A minibinder at the surface of an OB domain

An arginine in a loop near the N-terminus of the target, an OB domain-containing protein, was hydrogen-bonded by the backbone of a 65-residue minibinder where the binder's third helix ended. The site also took in the target's strands, a phenylalanine-bearing loop and a hydrophobic C-terminal helix. No binding measurements enter this account, and every structure and outcome is a prediction.

Target sequence: MLDFLGDLRRTHMCGALRASDAEKKAVLMGWVNRRRDLGNLIFIDVRDRTGITQVVFHKENNPALHQKAGELRNEYVIAAIGAVKLREPNTINKNIGTGEIELIAEELRILNEAKQPQFLPGDSVAAQGGDCHSRLSFISGIF

Starting binder sequence: QYFNLKEAYENLSYEDPDEIIEEVLKRAKNMSEEELQRLIQLFAAYATNEEYEAFKERLKVYLEQ

Predicted starting complex, target first:
């Protein structure tokens, strides 16, 4: 089931978080690059064009959110909201720029499943129909 | 032929975000409201906030014409 983004906006690109961001609240957006389900913990690598941040879902902290994270699959497009936390020293990932931190998830929005919409070529004839009041209402609603 | 937003952003040097926006705008008039809503959400997930706000403004102008 897909969520709506509404007024939510990213606070950081996925590759931008660092140890100096510890204790900040962050909103990340991107796609699921990797999912690891360890029972009590689900780890999601959320990726955008700038890099990756590991997002952690704790079953004990928020069982409903953890269950929702269990629905994630690779290539799903999401927004994740949470608190930036320093990783324990033995869990630091030196292979990525964000590897000293992780995001402890507090909210999750699923914006798209793995199948990406494909858009017709720009010179295709648009489907005729719809009334102009419907289109104006839609435009007003999204801006 | 078909445009895939995720592939475009995966292959973009970020010196070319305007090209992605232009390709999306060319296709926007062919989209249903549901497709546009999904497109806007996907764009928000792939783009910086600055690119996203620019996209929304350009899309609004384009659709009001």
């Amino acid at each position: 089931m897909l969520d709506f983004l509404g007024d939510l906006r990213r606070t950081h690109m996925c590759g931008a978080l660092r140890a100096s961001d510890a204790e900040k609240k962050a909103v990340l957006m991107g796609w699921v690059n990797r999912r690891r389900d360890l029972g009590n913990l689900i780890f999601i690598d959320v990726r955008d064009r700038t890099g990756i941040t590991q997002v952690v879902f704790h079953k004990e902290n928020n069982p409903a959110l953890h269950q929702k994270a269990g629905e994630l699959r690779n290539e799903y497009v999401i927004a994740a909201i949470g608190a930036v936390k320093l990783r324990e020293p033995n869990t630091i990932n030196k292979n990525i720029g964000t590897g000293e931190i992780e995001l402890i998830a507090e909210e999750l929005r699923i914006l798209n499943e793995a199948k990406q919409p494909q858009f017709l070529p720009g010179d295709s004839v648009a489907a005729q129909g719809g009334d102009c009041h419907s289109r104006l209402s839609f435009i007003s609603g999204i801006f | 032929q078909y445009f895939n937003l995720k592939e475009a952003y995966e292959n973009l040097s970020y010196e070319d975000p305007d090209e992605i926006i232009e390709e999306v705008l060319k296709r926007a008039k062919n989209m249903s409201e549901e497709e546009l809503q999904r497109l806007i959400q996907l764009f928000a997930a792939y783009a910086t906030n600055e690119e996203y706000e620019a996209f929304k403004e350009r899309l609004k102008v384009y659709l009001e014409q």

Each step mutated the baseline, meaning the best binder up to that point.

Step 1 changed Ile40 to Trp and Ala44 to Trp, both in the third helix, and was computed to be unfavorable. Ile40 had rested on the target's Ile142, and Trp40 also covered Ile139 and Phe143, while Trp44 reached the target's Met29. However, the binder's Phe3 lost its backbone hydrogen bond to target Phe119, suggesting that the added bulk disturbed the fit elsewhere.

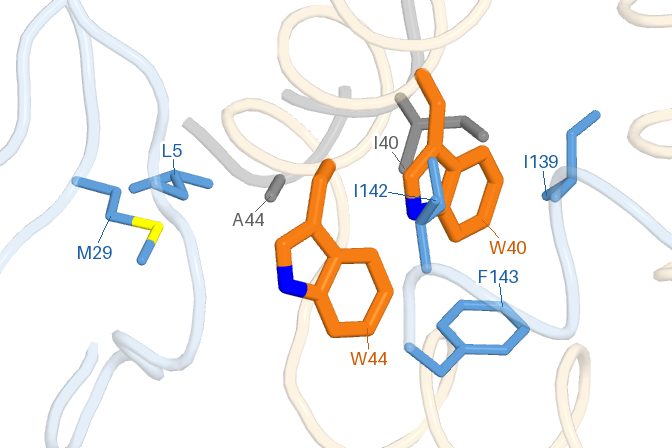
Ala44 to Trp and Ile40 to Trp near target Met29, Ile139, Ile142 and Phe143, with old side chains gray, new ones orange and target residues blue. Here and below, any dashes link polar atoms that lie close in one sampled model; a bond that most other predictions lack is treated as absent in the text.

Step 2 mutated the loop residues Tyr2 to Arg and Ala47 to Tyr, and was computed to be neutral. Of the tyrosine's target partners, Gln118, Phe119 and Leu120, Arg2 kept only the last. Tyr47 preserved the backbone bond to target Arg10 and added contact with Arg49, so loss and gain may have balanced.

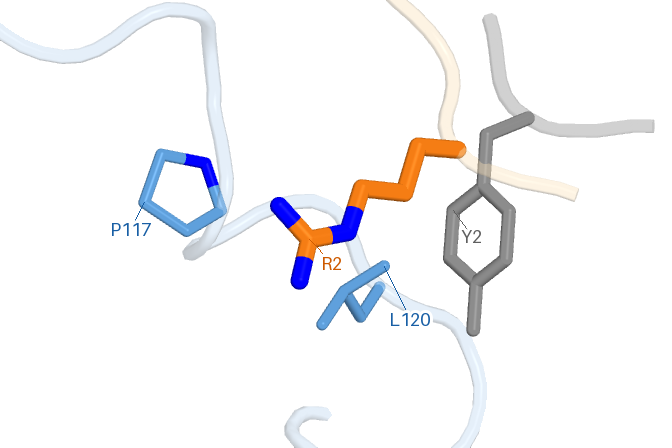
Tyr2 to Arg near target Pro117 and Leu120, with the old binder laid onto the new pose.

In step 3, Arg38 to Tyr with Ala45 to Ile in the third helix was computed to be strongly unfavorable. Tyr38 stayed on the target's Pro117 and hydrogen-bonded to Asn112. Where Ala45 had offered only a backbone bond to target Arg10, Ile45 also pressed against Leu5, Met29, Gly30, Val77 and Leu111. The binder's Leu42 lost hold of target Val77, hinting at crowding, though neither mutation was tested alone.

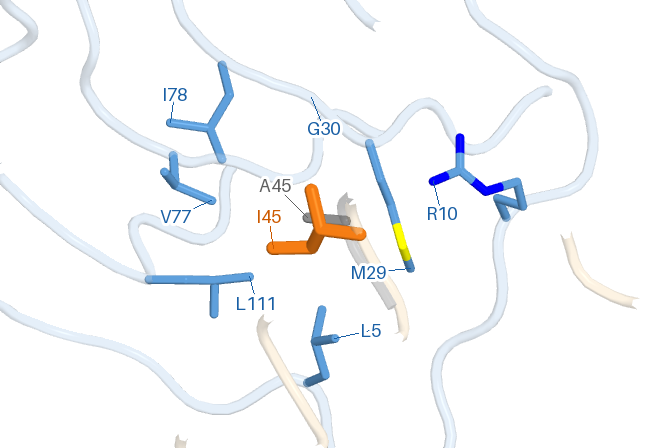
Ala45 to Ile among target Leu5, Arg10, Met29, Gly30, Val77 and Leu111.

Step 4, Asn30 to Gly with Gln37 to Glu, made no appreciable computed difference. Position 30, ending the second helix, only grazed the target in either form. Glu37, similar in size to glutamine, kept contact with target Phe4 and added Phe138.

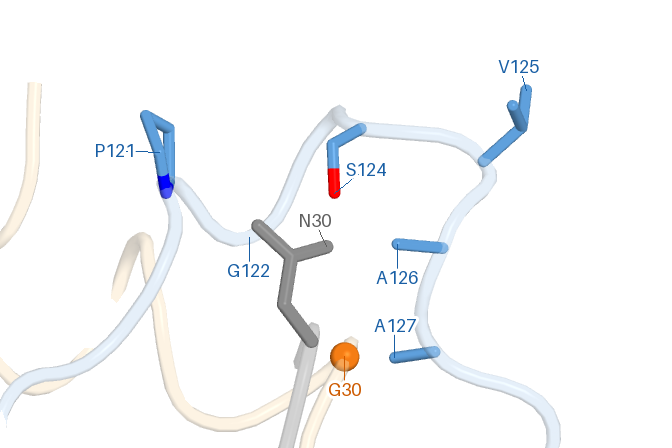
Asn30 to Gly beside target Pro121, Gly122, Ser124 and Val125.

Step 5 combined Phe3 to Leu with Glu33 to Leu and was also computed to be neutral. Leu3, in the N-terminal loop, gave up the backbone bond and close contact with target Phe119. Leu33, in the third helix, traded a hydrogen bond to target Ser134 for nonpolar contact along Ser134, Arg135 and Phe138, perhaps compensating.

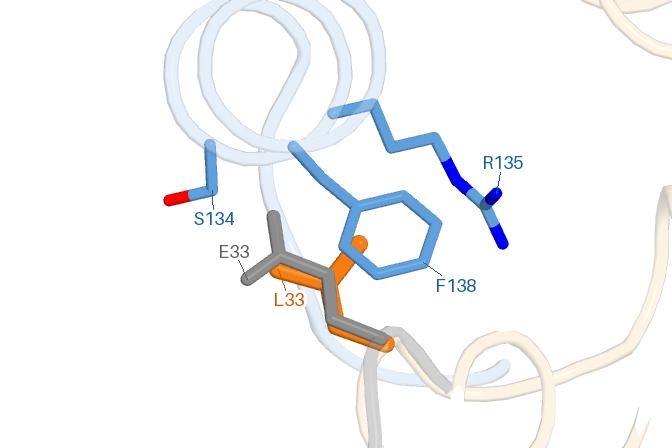
Glu33 to Leu against target Ser134, Arg135 and Phe138.

Glu51 to Pro, in step 6, was computed to be highly unfavorable. The glutamate had formed a salt bridge from the fourth helix to the target's Arg49, and the variant could not be placed reliably on the target. Proline lacks both the charge and a backbone NH, so it may have cost the ion pair and distorted the helix.

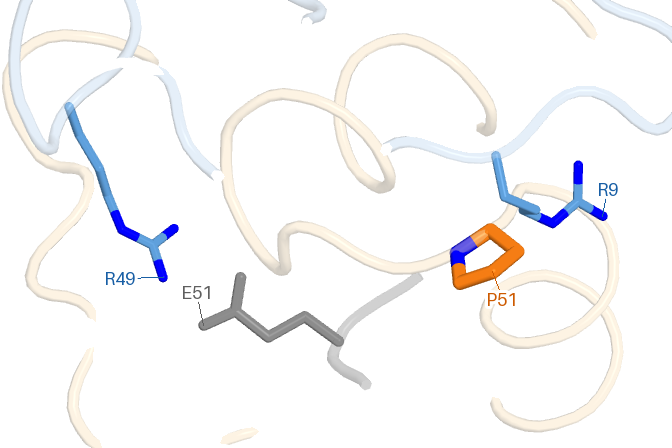
Glu51 to Pro near target Arg9 and Arg49, with the variant laid onto the earlier design's pose.

For step 7, Leu12 to Phe with Tyr52 to Lys, the computed effect was unfavorable. Loop position 12 had no consistent target partner before or after. Tyr52, in the fourth helix, had lain against the target's Arg9. Lys52 reached target Phe143 but set a positive charge near that arginine, a plausible source of the penalty.

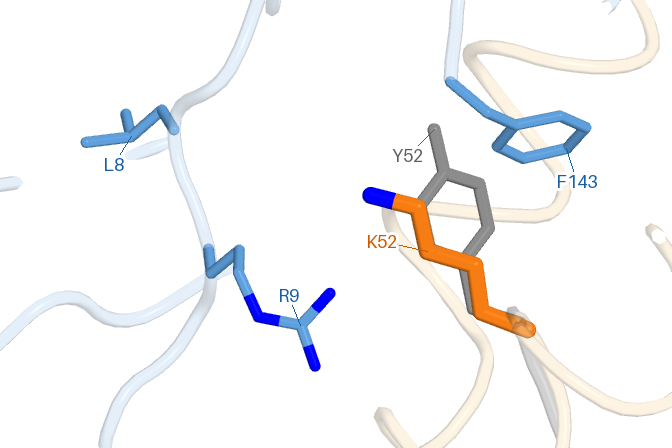
Tyr52 to Lys near target Leu8, Arg9 and Phe143.

Step 8 introduced Leu39 to Phe and Leu42 to Phe in the third helix, with a neutral computed result. Phe39 still met the target's Phe119. Phe42 retained target Val77 but exchanged Asn112 and Pro117 for Gln116, while the binder's Tyr46 lost Val77 and Gln116. The rings seemed to redistribute contacts without improving the fit.

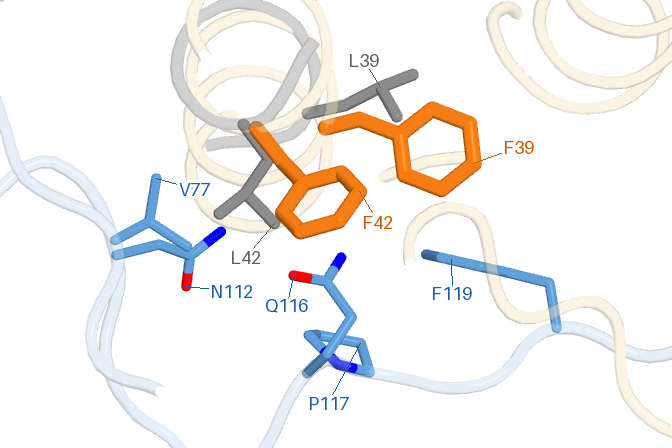
Leu42 to Phe and Leu39 to Phe near target Val77, Asn112, Gln116, Pro117 and Phe119.

Step 9, Leu36 to Met with Leu39 to Asp in the same helix, was computed to be unfavorable. The leucines had touched the target's Phe138 and Phe119, respectively, and neither replacement held a lasting contact. A carboxylate suits an aromatic face poorly, although the methionine may have shared the cost.

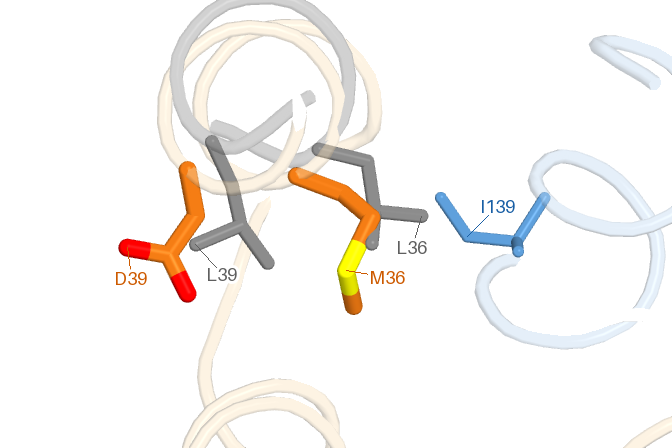
Leu36 to Met and Leu39 to Asp with target Ile139, the old binder laid onto the new pose.

In step 10, Tyr9 to Phe in the first helix was computed to be favorable, and it entered the baseline. Both rings lay against the target's Arg49, so the contacts did not explain the gain. The binder's Arg27 lost a hydrogen bond to the backbone of target Leu120, but that had also happened in neutral and unfavorable steps.

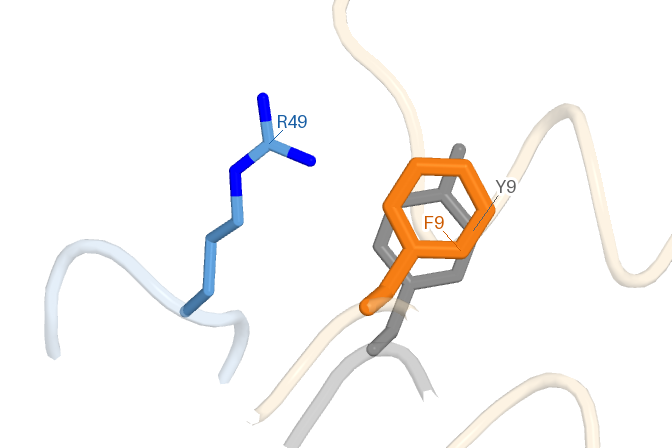
Tyr9 to Phe beside target Arg49.

Step 11, Glu64 to Arg, was computed to be neutral. Near the binder's C-terminus, the glutamate had only brushed target Ile139, and the arginine found no regular partner. Charge seemed to matter little at this edge.

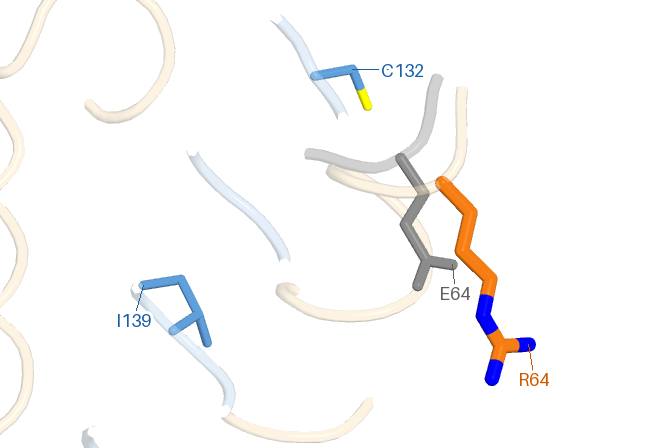
Glu64 to Arg near target Cys132 and Ile139.

Step 12 paired Asn30 to Gly with Lys56 to Leu and was computed to be favorable, so both joined the baseline. Lys56, in the fourth helix, had touched target Phe143 while holding its charge near Arg9. Leu56 removed that likely repulsion and covered target Ile142 as well as Phe143. Gly30 lost a backbone bond to target Ser124, while the binder's Ala28 and Lys29 gained backbone bonds to target Arg135. The neutral result with Gly30 in step 4 pointed toward the leucine, but neither mutation was isolated.

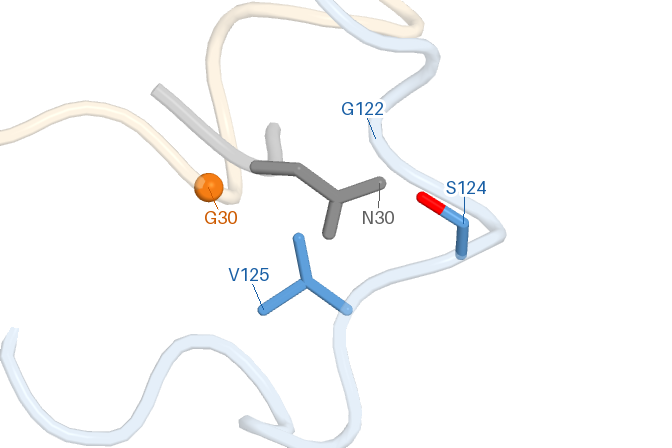
Asn30 to Gly near target Gly122, Ser124 and Val125.

Asn49 to Asp, at the start of the fourth helix, was computed to be unfavorable in step 13. The asparagine had hydrogen-bonded to the backbone of target Arg10, whereas the aspartate formed a salt bridge with its side chain. The ion pair apparently could not replace the amide's bond.

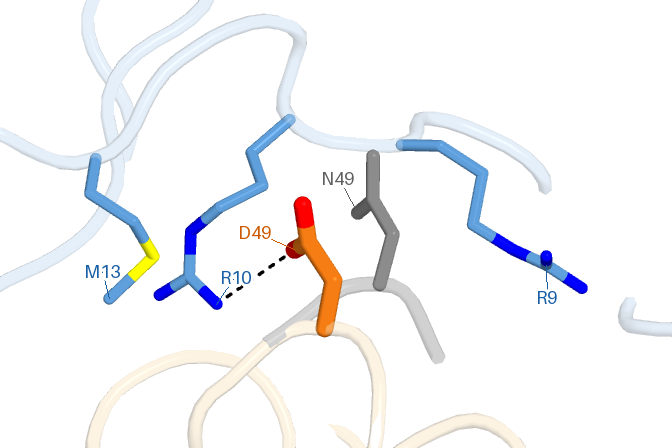
Asn49 to Asp near target Arg9, Arg10 and Met13.

Step 14 changed Gln41 to Asn and Thr48 to Leu, with an unfavorable computed outcome. From the third helix, Gln41 had bonded to the backbone of target Asp3 and Leu5 and touched Phe4, Leu5 and Leu111. The shorter Asn41 bonded to Asp3 and Leu111 and lost Phe4 and Leu5. Loop position 48 stayed on target Met13, making the reduced reach at 41 the likelier cause.

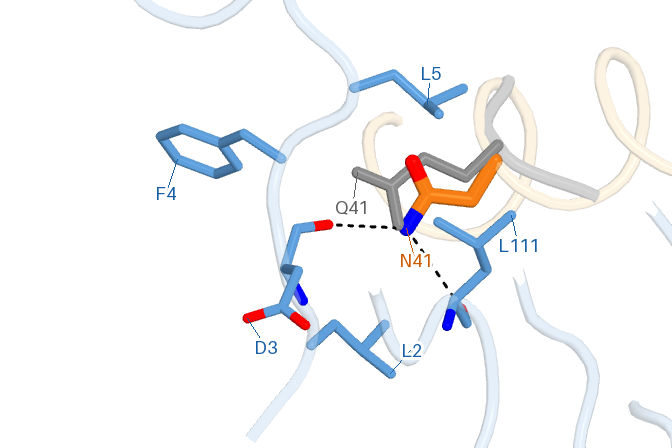
Gln41 to Asn among target Leu2, Asp3, Phe4, Leu5 and Leu111.

In step 15, Asn49 to Trp was computed to be strongly unfavorable. The indole merely skimmed the target from Arg10 to Met13, and the hydrogen bond to the Arg10 backbone disappeared. Its loss with both aspartate and tryptophan suggested that this position needed a small hydrogen-bond donor.

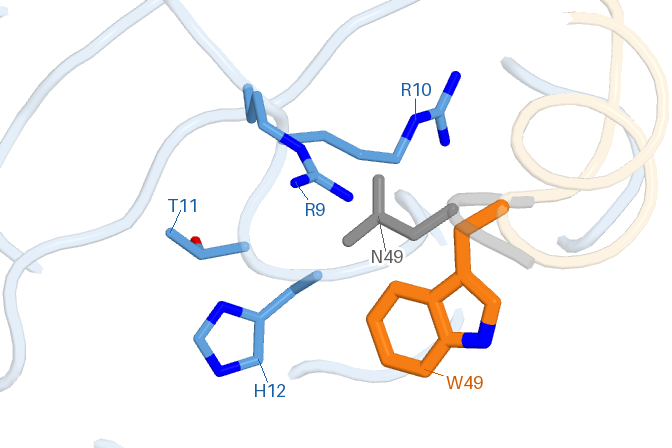
Asn49 to Trp beside target Arg9, Arg10, Thr11 and His12.

Step 16, Leu12 to Ala, was computed to be neutral. Neither side chain engaged the target consistently, as expected for a loop position outside the interface.

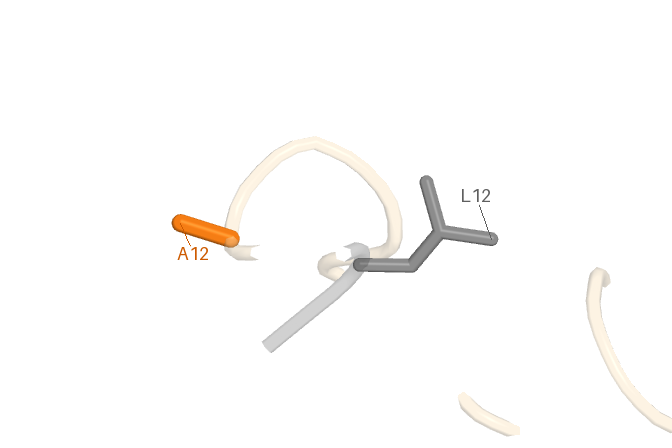
Leu12 to Ala, with no target residue close enough to be drawn.

The best design overall came from step 12 and carried Tyr9 to Phe, Asn30 to Gly and Lys56 to Leu. It was computed to be more favorable than the start, with a confidently predicted interface.

Final binder sequence: QYFNLKEAFENLSYEDPDEIIEEVLKRAKGMSEEELQRLIQLFAAYATNEEYEAFLERLKVYLEQ

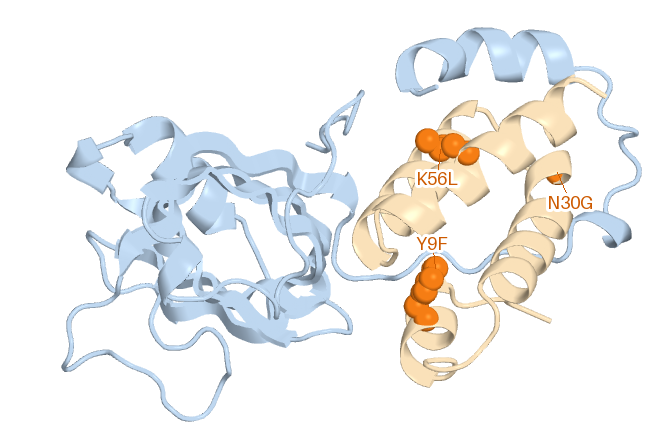
The final complex, with the target pale blue, the binder pale orange and the side chains that differ from the start as orange spheres.

The predictions favored a binder that held the target's Arg10 through the backbone of positions 44, 45 and 47 and the amide of Asn49. Binder Gln41 reached the target's N-terminal backbone, Glu51 paired with target Arg49, and Tyr52 and Glu53 met target Arg9. Hydrophobic residues suited the rest: leucine or phenylalanine at 39 and 42 against target Phe119 and Val77, and Ile40 and Leu56 on the target's C-terminal helix. Phenylalanine was preferred to tyrosine at binder position 9.

The predictions disfavored replacing Asn49 with aspartate or tryptophan, or placing proline at 51. On the weaker evidence of paired mutations, they also argued against bulk at 40, 44 and 45, a shorter amide at 41, an acid at 39, and positive charge near the target's Arg9.